# Side-chain substitutions in an antibody Fv modelled against an autophagy-related protein

The target was an autophagy-related protein from Oikopleura dioica.

Target sequence: MSSTDELAKFNSLTKDERVMSSGRIRAKYPSKVPIVLHRSAGNTAVPELSRFRYLVPVDLRVSELITVIRRNIKDSEFDESKSLFLIINNSVMPSSSQTVAELDQLYKNEDGFLYMNYSGENTFGA

Starting Fv, numbered sequentially along each chain: VH: QVQLQESGPGLVKPSQTLSLSCTVSGGSVSDEWDEWSWIRQYPGKGLEWIGYIYFLGFTRYNPSLKSRITISQHTSENQFSLKLNSVTVADTAVYYCARVVEIGLGGRTLDIWGQGTMVTVSS VL: QSVLTQPPSASGSPGQSVTISCTGTSSDIGGYDYVSWYQHHPGKAPKLIISEVSKRPSGVPDRFSGSKSGNTASLTVSGLQAEDEAEYYCSSTTNNFIIVFGGGTKLTVL

Predicted complex (target, then binder):
Amino acid sequence: MSSTDELAKFNSLTKDERVMSSGRIRAKYPSKVPIVLHRSAGNTAVPELSRFRYLVPVDLRVSELITVIRRNIKDSEFDESKSLFLIINNSVMPSSSQTVAELDQLYKNEDGFLYMNYSGENTFGA
Amino acid sequence: QVQLQESGPGLVKPSQTLSLSCTVSGGSVSDEWDEWSWIRQYPGKGLEWIGYIYFLGFTRYNPSLKSRITISQHTSENQFSLKLNSVTVADTAVYYCARVVEIGLGGRTLDIWGQGTMVTVSS
Amino acid sequence: QSVLTQPPSASGSPGQSVTISCTGTSSDIGGYDYVSWYQHHPGKAPKLIISEVSKRPSGVPDRFSGSKSGNTASLTVSGLQAEDEAEYYCSSTTNNFIIVFGGGTKLTVL
Repeated sequence: MSSTDELAKFNSLTKDERVMSSGRIRAKYPSKVPIVLHRSAGNTAVPELSRFRYLVPVDLRVSELITVIRRNIKDSEFDESKSLFLIINNSVMPSSSQTVAELDQLYKNEDGFLYMNYSGENTFGA
Repeated sequence: QVQLQESGPGLVKPSQTLSLSCTVSGGSVSDEWDEWSWIRQYPGKGLEWIGYIYFLGFTRYNPSLKSRITISQHTSENQFSLKLNSVTVADTAVYYCARVVEIGLGGRTLDIWGQGTMVTVSS
Repeated sequence: QSVLTQPPSASGSPGQSVTISCTGTSSDIGGYDYVSWYQHHPGKAPKLIISEVSKRPSGVPDRFSGSKSGNTASLTVSGLQAEDEAEYYCSSTTNNFIIVFGGGTKLTVL
């Protein structure tokens, strides 16, 4: 919905524009990481987040990210018994104990953003 | 240092549109990582969040007011504005603008506020 | 009206401690650590005094502290001083990334 429109406009930026954006905010808040987080393409088993771009503390753990994502997508059709997992670069499932700092060091994109997806299905690269 | 200043008419007649501006100084209204909010305070009552504008002009509005609100950015004047349609006496309030910053993952807090401007809706 | 519930008033004598409550639901306070507190003296801009439940912005005295248990957040003002007489508002963020406020508490220093 609103998140889909925002992501489309973000993706229309050039690489240089994204590098400038991430570089400015990393300089302003060195203890935080700019993240792009959205539902995996084609995954209709979970609701979408209504925002996609986040600025998160480096000491936040994957387990905490998943908890917050779950709370932000919770509705009457997505209960606590359903699976939710996080994917980086469409290929890597991080350990629940890893921090955003560790993920940023390992998986930061060339444009300076850390890209993540969430899914309610475990049928991909897991 | 960022500062915010509200401006607009203090008196508006019922059924008309309330229009307010907030001037940003010491920063840029078009900073893609800052978000800009309107809030109001009823006489003798608490605060009500109206909405905020953010990245590329996207907006979030209070659901109870959504049908009557427009928040816009005006980059050349370094301002953002509120229009509230079809006002009644119930819209009489002090209106504030504020800067929104993200806390945690997805939380919002209002770290810098204007001094507020009183708007009375009366015939 | 206000989404979060605060007592309309509180009072204390100089040097004492006063605690102001802010009650919501699992969709705002209980589910997240997004609680903020604002101090508002009439005729002035509101000031952020607590964010993220318990964090004080630079320049806010350490006699202001915040906490949360379940769906209730609390602001405690210790060592009460005359200038602490003001209105205090809590806020949080919902799962739709919108901001909700409490109804405010007028703190009187006796």

All structures and binding effects described here were predicted by computation, and none was measured.

(1) Substituting heavy Tyr52 to His, in CDR-H2, decreased predicted affinity. The tyrosine had hydrogen-bonded to target Arg51, whereas histidine made no stable contact. The shorter side chain probably could not reach the arginine, and the starting design remained the parent sequence.

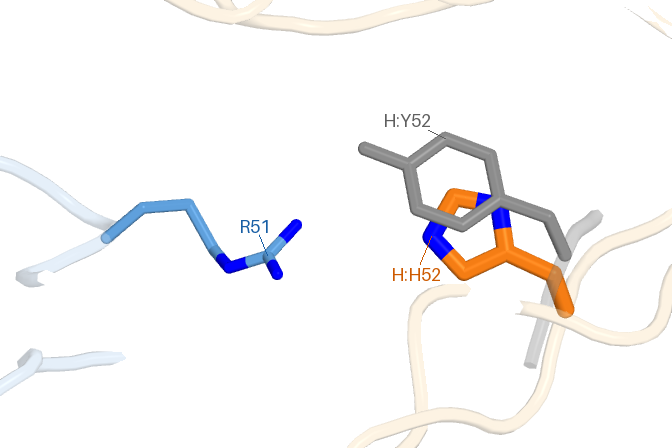
Heavy Tyr52 to His beside target Arg51, with the old side chain gray, the new one orange and target residues blue, as in all close-ups. The close-ups each come from a single predicted structure, whose polar contacts are dashed; the text counts only contacts that most of the models share.

(2) Heavy Asp34 to Gly, in CDR-H1, left predicted affinity essentially unchanged. The mutant lost a salt bridge to target Lys28, along with the packing of heavy Trp33 on target Leu55. The ion pair apparently contributed little, as is common when water competes for both charges. The parent sequence was retained.

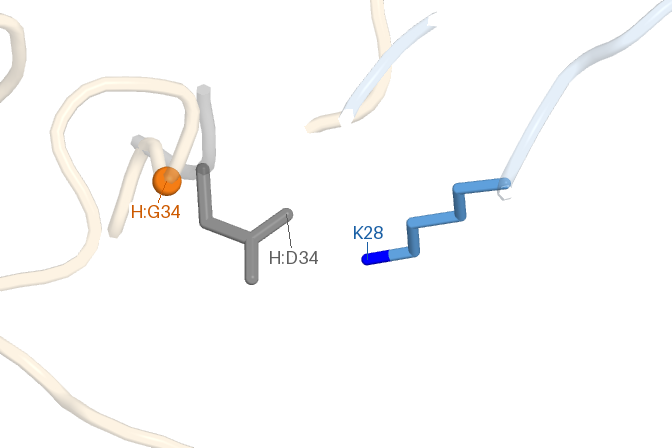
Heavy Asp34 to Gly, with target Lys28.

(3) Light Tyr32 to Phe, in CDR-L1, gave a predicted gain. Both rings packed against target Arg71 and Asn72, but only tyrosine hydrogen-bonded to the Arg71 backbone. The packing therefore seemed to be what mattered, and the hydroxyl may have cost more to desolvate than its bond repaid. This mutant became the parent sequence.

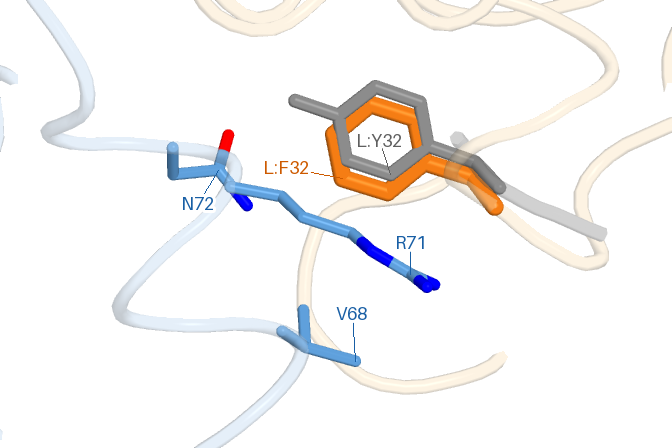
Light Tyr32 to Phe, with target Val68, Arg71 and Asn72.

(4) Predicted affinity increased with heavy Glu32 to Asp, in CDR-H1. Aspartate preserved the hydrogen bond to target Ser21 and both the salt bridge and the backbone hydrogen bond to target Arg53. It stopped packing on Ser21 and added a salt bridge to target Arg24. A shorter, less flexible side chain may have fitted this polar site more easily. The substitution was carried forward.

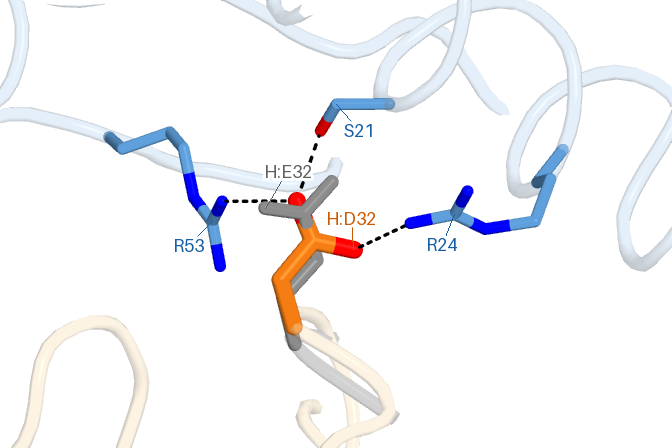
Heavy Glu32 to Asp, with target Ser21, Arg24 and Arg53.

(5) Light Thr93 to Asn, in CDR-L3, was predicted to be neutral and was not kept. Neither residue made lasting contact with the target. Elsewhere, heavy Arg60 lost a hydrogen bond to target Ser50 at no evident cost.

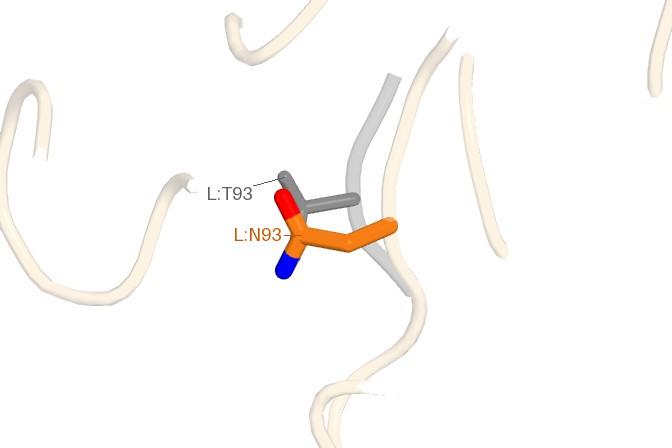
Light Thr93 to Asn, with no target residue near enough to draw.

(6) Heavy Leu56 to Lys, in CDR-H2, increased predicted affinity. Lysine packed on target Lys9 as leucine had, presumably through its hydrocarbon stem. Neighbouring heavy Phe55 gained packing on Lys9, while heavy Phe58 lost contact with target Met1. These small changes did not clearly explain the result, particularly as the new lysine lay beside a like charge. The mutant became the parent sequence, which now held three substitutions.

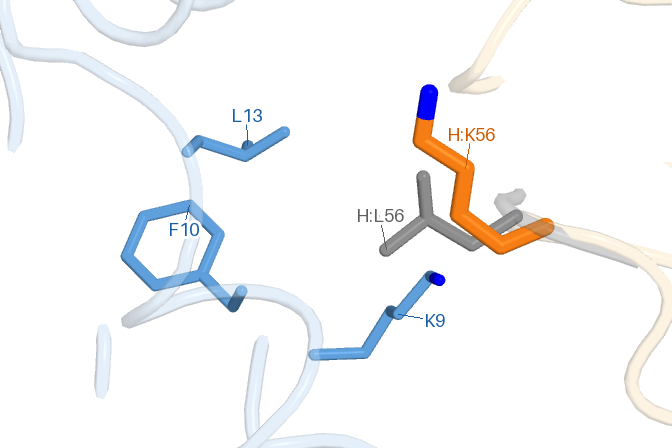
Heavy Leu56 to Lys, with target Lys9, Phe10 and Leu13.

(7) With light Asp28 to Asn, in CDR-L1, predicted affinity stayed about the same. The position made no steady contact with or without its charge. Heavy Ile103 gained a backbone hydrogen bond to target Lys32, and light Phe32 lost its packing on target Asn72. The parent sequence stood.

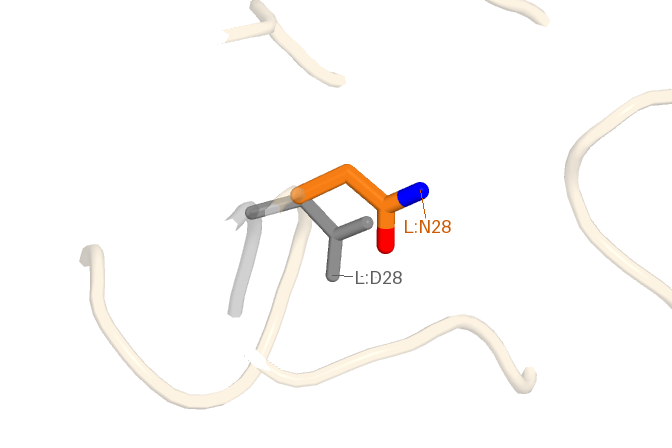
Light Asp28 to Asn, with no target residue close enough to show.

(8) Light Asn95 to Ser, in CDR-L3, produced neither a predicted gain nor a loss. Asparagine had packed on target Asn72, but the smaller serine did not, and light Phe97 also lost contact with that residue. These contacts were apparently dispensable. The substitution was not adopted.

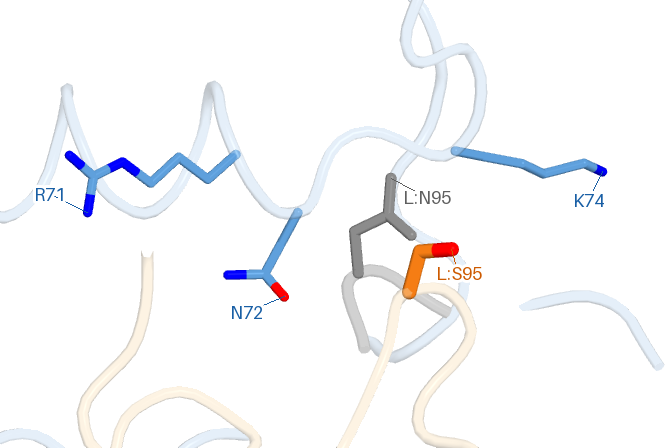
Light Asn95 to Ser, with target Arg71, Asn72 and Lys74.

(9) Light Ile98 to Glu, also in CDR-L3, made no appreciable difference to predicted affinity and was set aside. Neither side chain engaged the target, which probably explained why a charge could replace a hydrophobic group so easily.

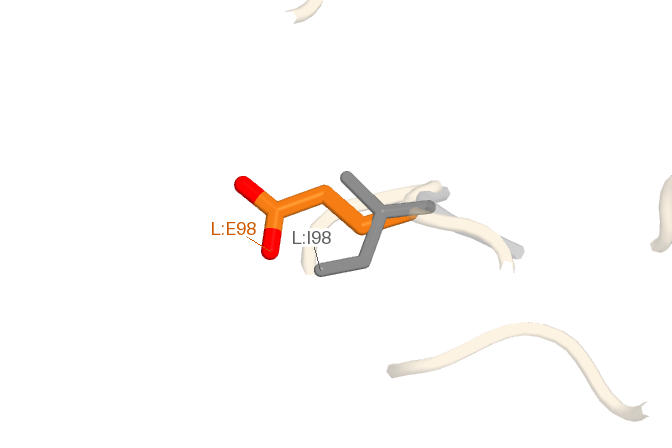
Light Ile98 to Glu, with no target residue within drawing range.

(10) Heavy Tyr54 to Arg, in CDR-H2, caused a large predicted loss and was discarded. Tyrosine had hydrogen-bonded to target Glu6 and packed on both Glu6 and Arg51. Arginine formed a salt bridge with Glu6, but gave up the packing and brought positive charge close to target Arg51 and Arg53. The loop also loosened, with heavy Phe55 losing contact with target Lys9 and Phe10, and heavy Lys56 with Lys9. Loss of the ring's fit was a likely cause, perhaps compounded by repulsion.

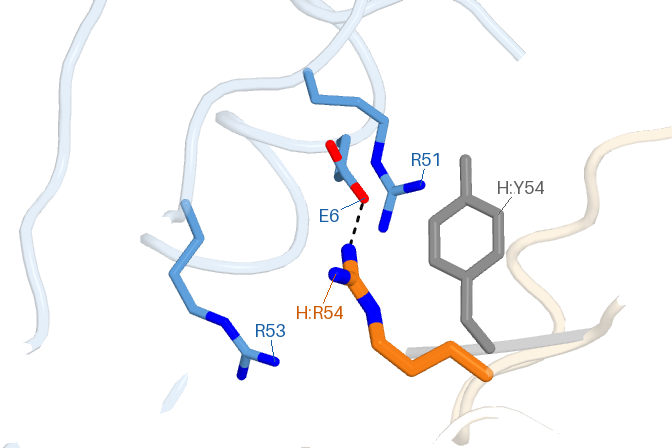
Heavy Tyr54 to Arg, with target Glu6, Arg51 and Arg53.

(11) Predicted affinity held steady with heavy Trp33 to Phe, in CDR-H1. Phenylalanine packed on the same target residues, Ile25, Pro34, Arg53, Leu55 and Phe113, but lacked tryptophan's hydrogen bonds to Ser21. Nearby, heavy Asp31 gained a salt bridge to target Lys28 and heavy Asp34 a hydrogen bond to target Tyr29, while heavy Asp32 lost its salt bridge to Arg53. Either ring seemed adequate for this largely hydrophobic pocket, although the new polar contacts may have compensated. Tryptophan was retained.

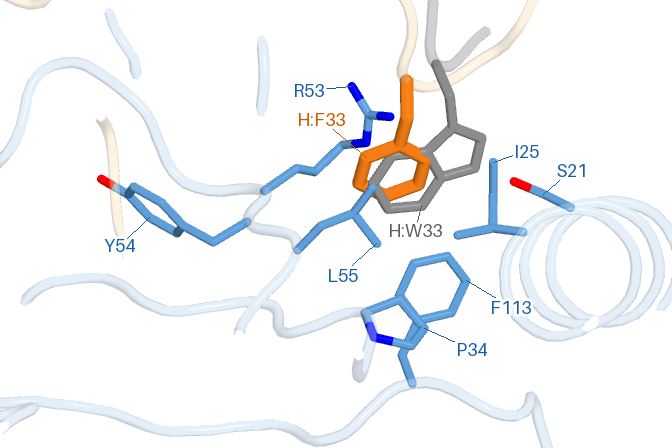
Heavy Trp33 to Phe, with target Ser21, Ile25, Pro34, Arg53, Tyr54, Leu55 and Phe113.

(12) Heavy Gly104 to Leu, in CDR-H3, had no clear effect on predicted affinity. Glycine had only grazed target Lys32 and Leu55, whereas leucine packed on target Pro57. There was evidently room for a larger residue but little benefit from it, and the parent sequence was kept.

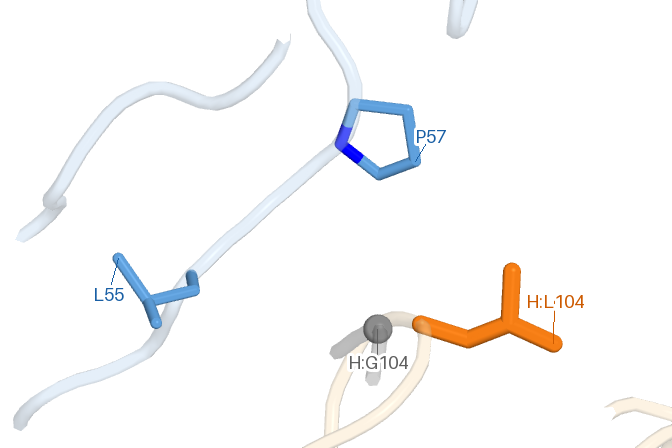
Heavy Gly104 to Leu, with target Leu55 and Pro57.

(13) Heavy Arg60 to Asn, in CDR-H2, left predicted affinity much as it was. Arginine had formed a salt bridge with target Glu6, hydrogen-bonded to Ser50 and packed on Met1, Ser50 and Arg51. Asparagine merely brushed Arg51. Heavy Tyr54 gained a hydrogen bond to Arg51, and light Phe32 lost its packing on target Asn72. Relief of the repulsion between heavy Arg60 and target Arg51 may have offset the lost contacts. The mutant was not carried forward.

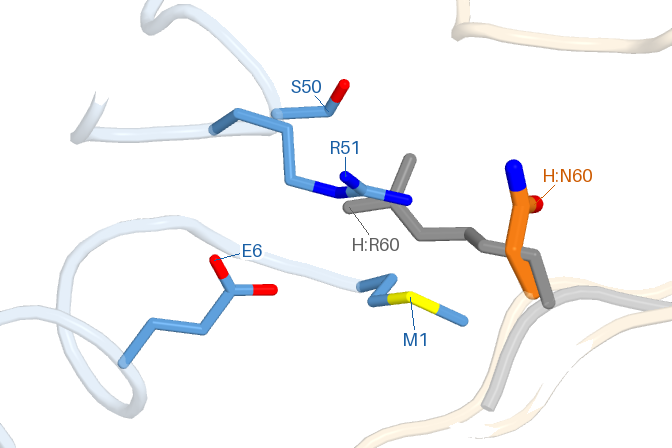
Heavy Arg60 to Asn, with target Met1, Glu6, Ser50 and Arg51.

(14) Light Gly31 to Ser, in CDR-L1, was neutral in the prediction. The backbone hydrogen bond to target Arg71 persisted, as it required no side chain, and serine added packing on the same residue. That addition seemed too small to matter, and glycine was kept.

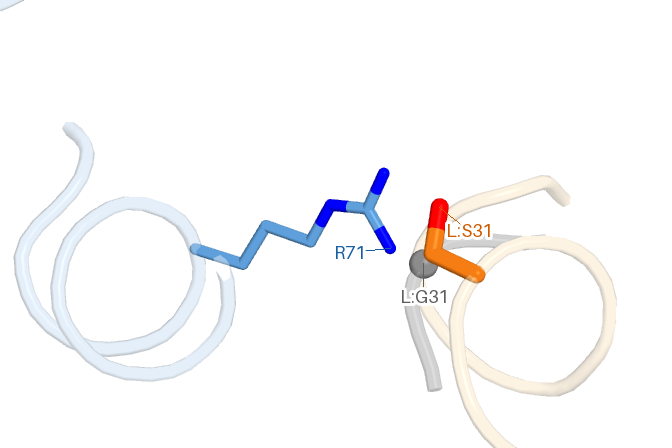
Light Gly31 to Ser, with target Arg71.

(15) Predicted affinity decreased sharply with heavy Tyr54 to His, and the parent sequence was retained. Histidine lost tyrosine's contacts with target Glu6 and Arg51 and packed on target Lys9 instead. The Fv shifted on the target, breaking the salt bridges from heavy Asp34 to target Lys28 and from heavy Glu35 to target Arg51. Heavy Trp33 moved off target Leu55, and new packing around target Leu13 and Ser21 did not compensate. Because histidine is usually uncharged, repulsion alone was unlikely to explain both mutants at this position. Their shared feature was the loss of tyrosine's packing and hydroxyl group.

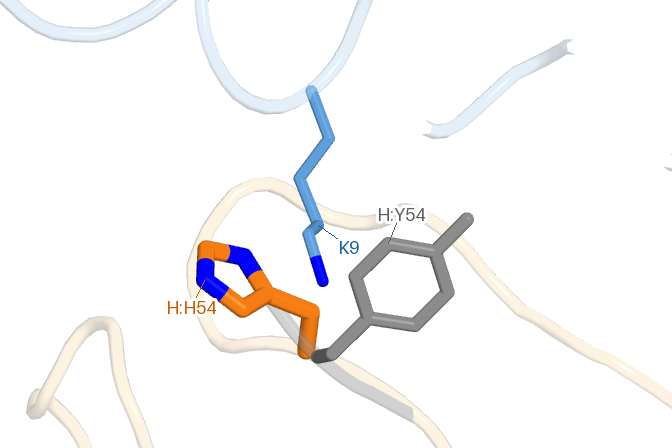
Heavy Tyr54 to His, with target Lys9 and the old binder superimposed on the new pose.

(16) Heavy Asp32 to Thr brought no real change in predicted affinity and was not adopted. Threonine kept the hydrogen bond to target Ser21 and the backbone hydrogen bond to target Arg53, but lost the salt bridges to Arg24 and Arg53. In CDR-H3, heavy Ile103 gained a backbone hydrogen bond to target Lys32, and heavy Leu105 gained packing on target Pro57. Unless these made up the difference, the earlier predicted gain from aspartate probably owed more to its compact size than to its extra salt bridge.

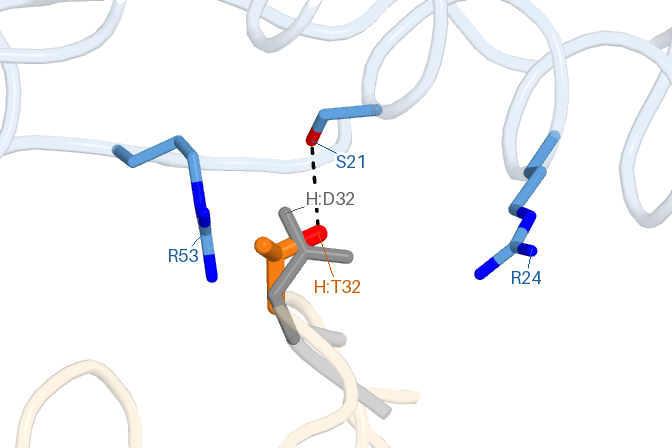
Heavy Asp32 to Thr, with target Ser21, Arg24 and Arg53.

The best design overall was the parent sequence established by mutant 6, combining light Tyr32 to Phe, heavy Glu32 to Asp and heavy Leu56 to Lys. It showed a large predicted gain over the starting Fv, and its interface was modelled with confidence.

Final sequence: VH: QVQLQESGPGLVKPSQTLSLSCTVSGGSVSDDWDEWSWIRQYPGKGLEWIGYIYFKGFTRYNPSLKSRITISQHTSENQFSLKLNSVTVADTAVYYCARVVEIGLGGRTLDIWGQGTMVTVSS VL: QSVLTQPPSASGSPGQSVTISCTGTSSDIGGFDYVSWYQHHPGKAPKLIISEVSKRPSGVPDRFSGSKSGNTASLTVSGLQAEDEAEYYCSSTTNNFIIVFGGGTKLTVL

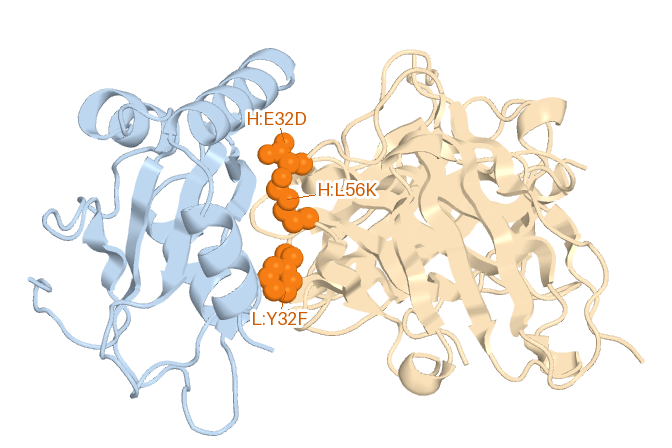
The final complex, with the target pale blue, the Fv pale orange and the side chains that differ from the start shown as orange spheres.

Against this target, the predictions favored tyrosine at heavy 54, packed on target Glu6 and Arg51, and at heavy 52, hydrogen-bonded to Arg51. They also favored a short polar residue at heavy 32 beside target Ser21, phenylalanine at light 32 against target Arg71 and Asn72, and lysine over leucine at heavy 56. Tryptophan and phenylalanine served about equally at heavy 33, in the pocket around target Ile25, Pro34, Leu55 and Phe113. Heavy Phe55, Phe58, Glu102 and Leu105 and light Phe97 supplied further packing, although their importance was untested.

The substitutions to avoid were arginine or histidine at heavy 54 and histidine at heavy 52. Salt bridges from heavy 32, 34 and 60 could each be removed without a clear predicted loss, while added packing at heavy 104 or light 31 and changes outside the interface brought no predicted gain. Overall, the predictions favored well-fitted aromatic rings and compact hydrogen-bonding groups over additional ion pairs.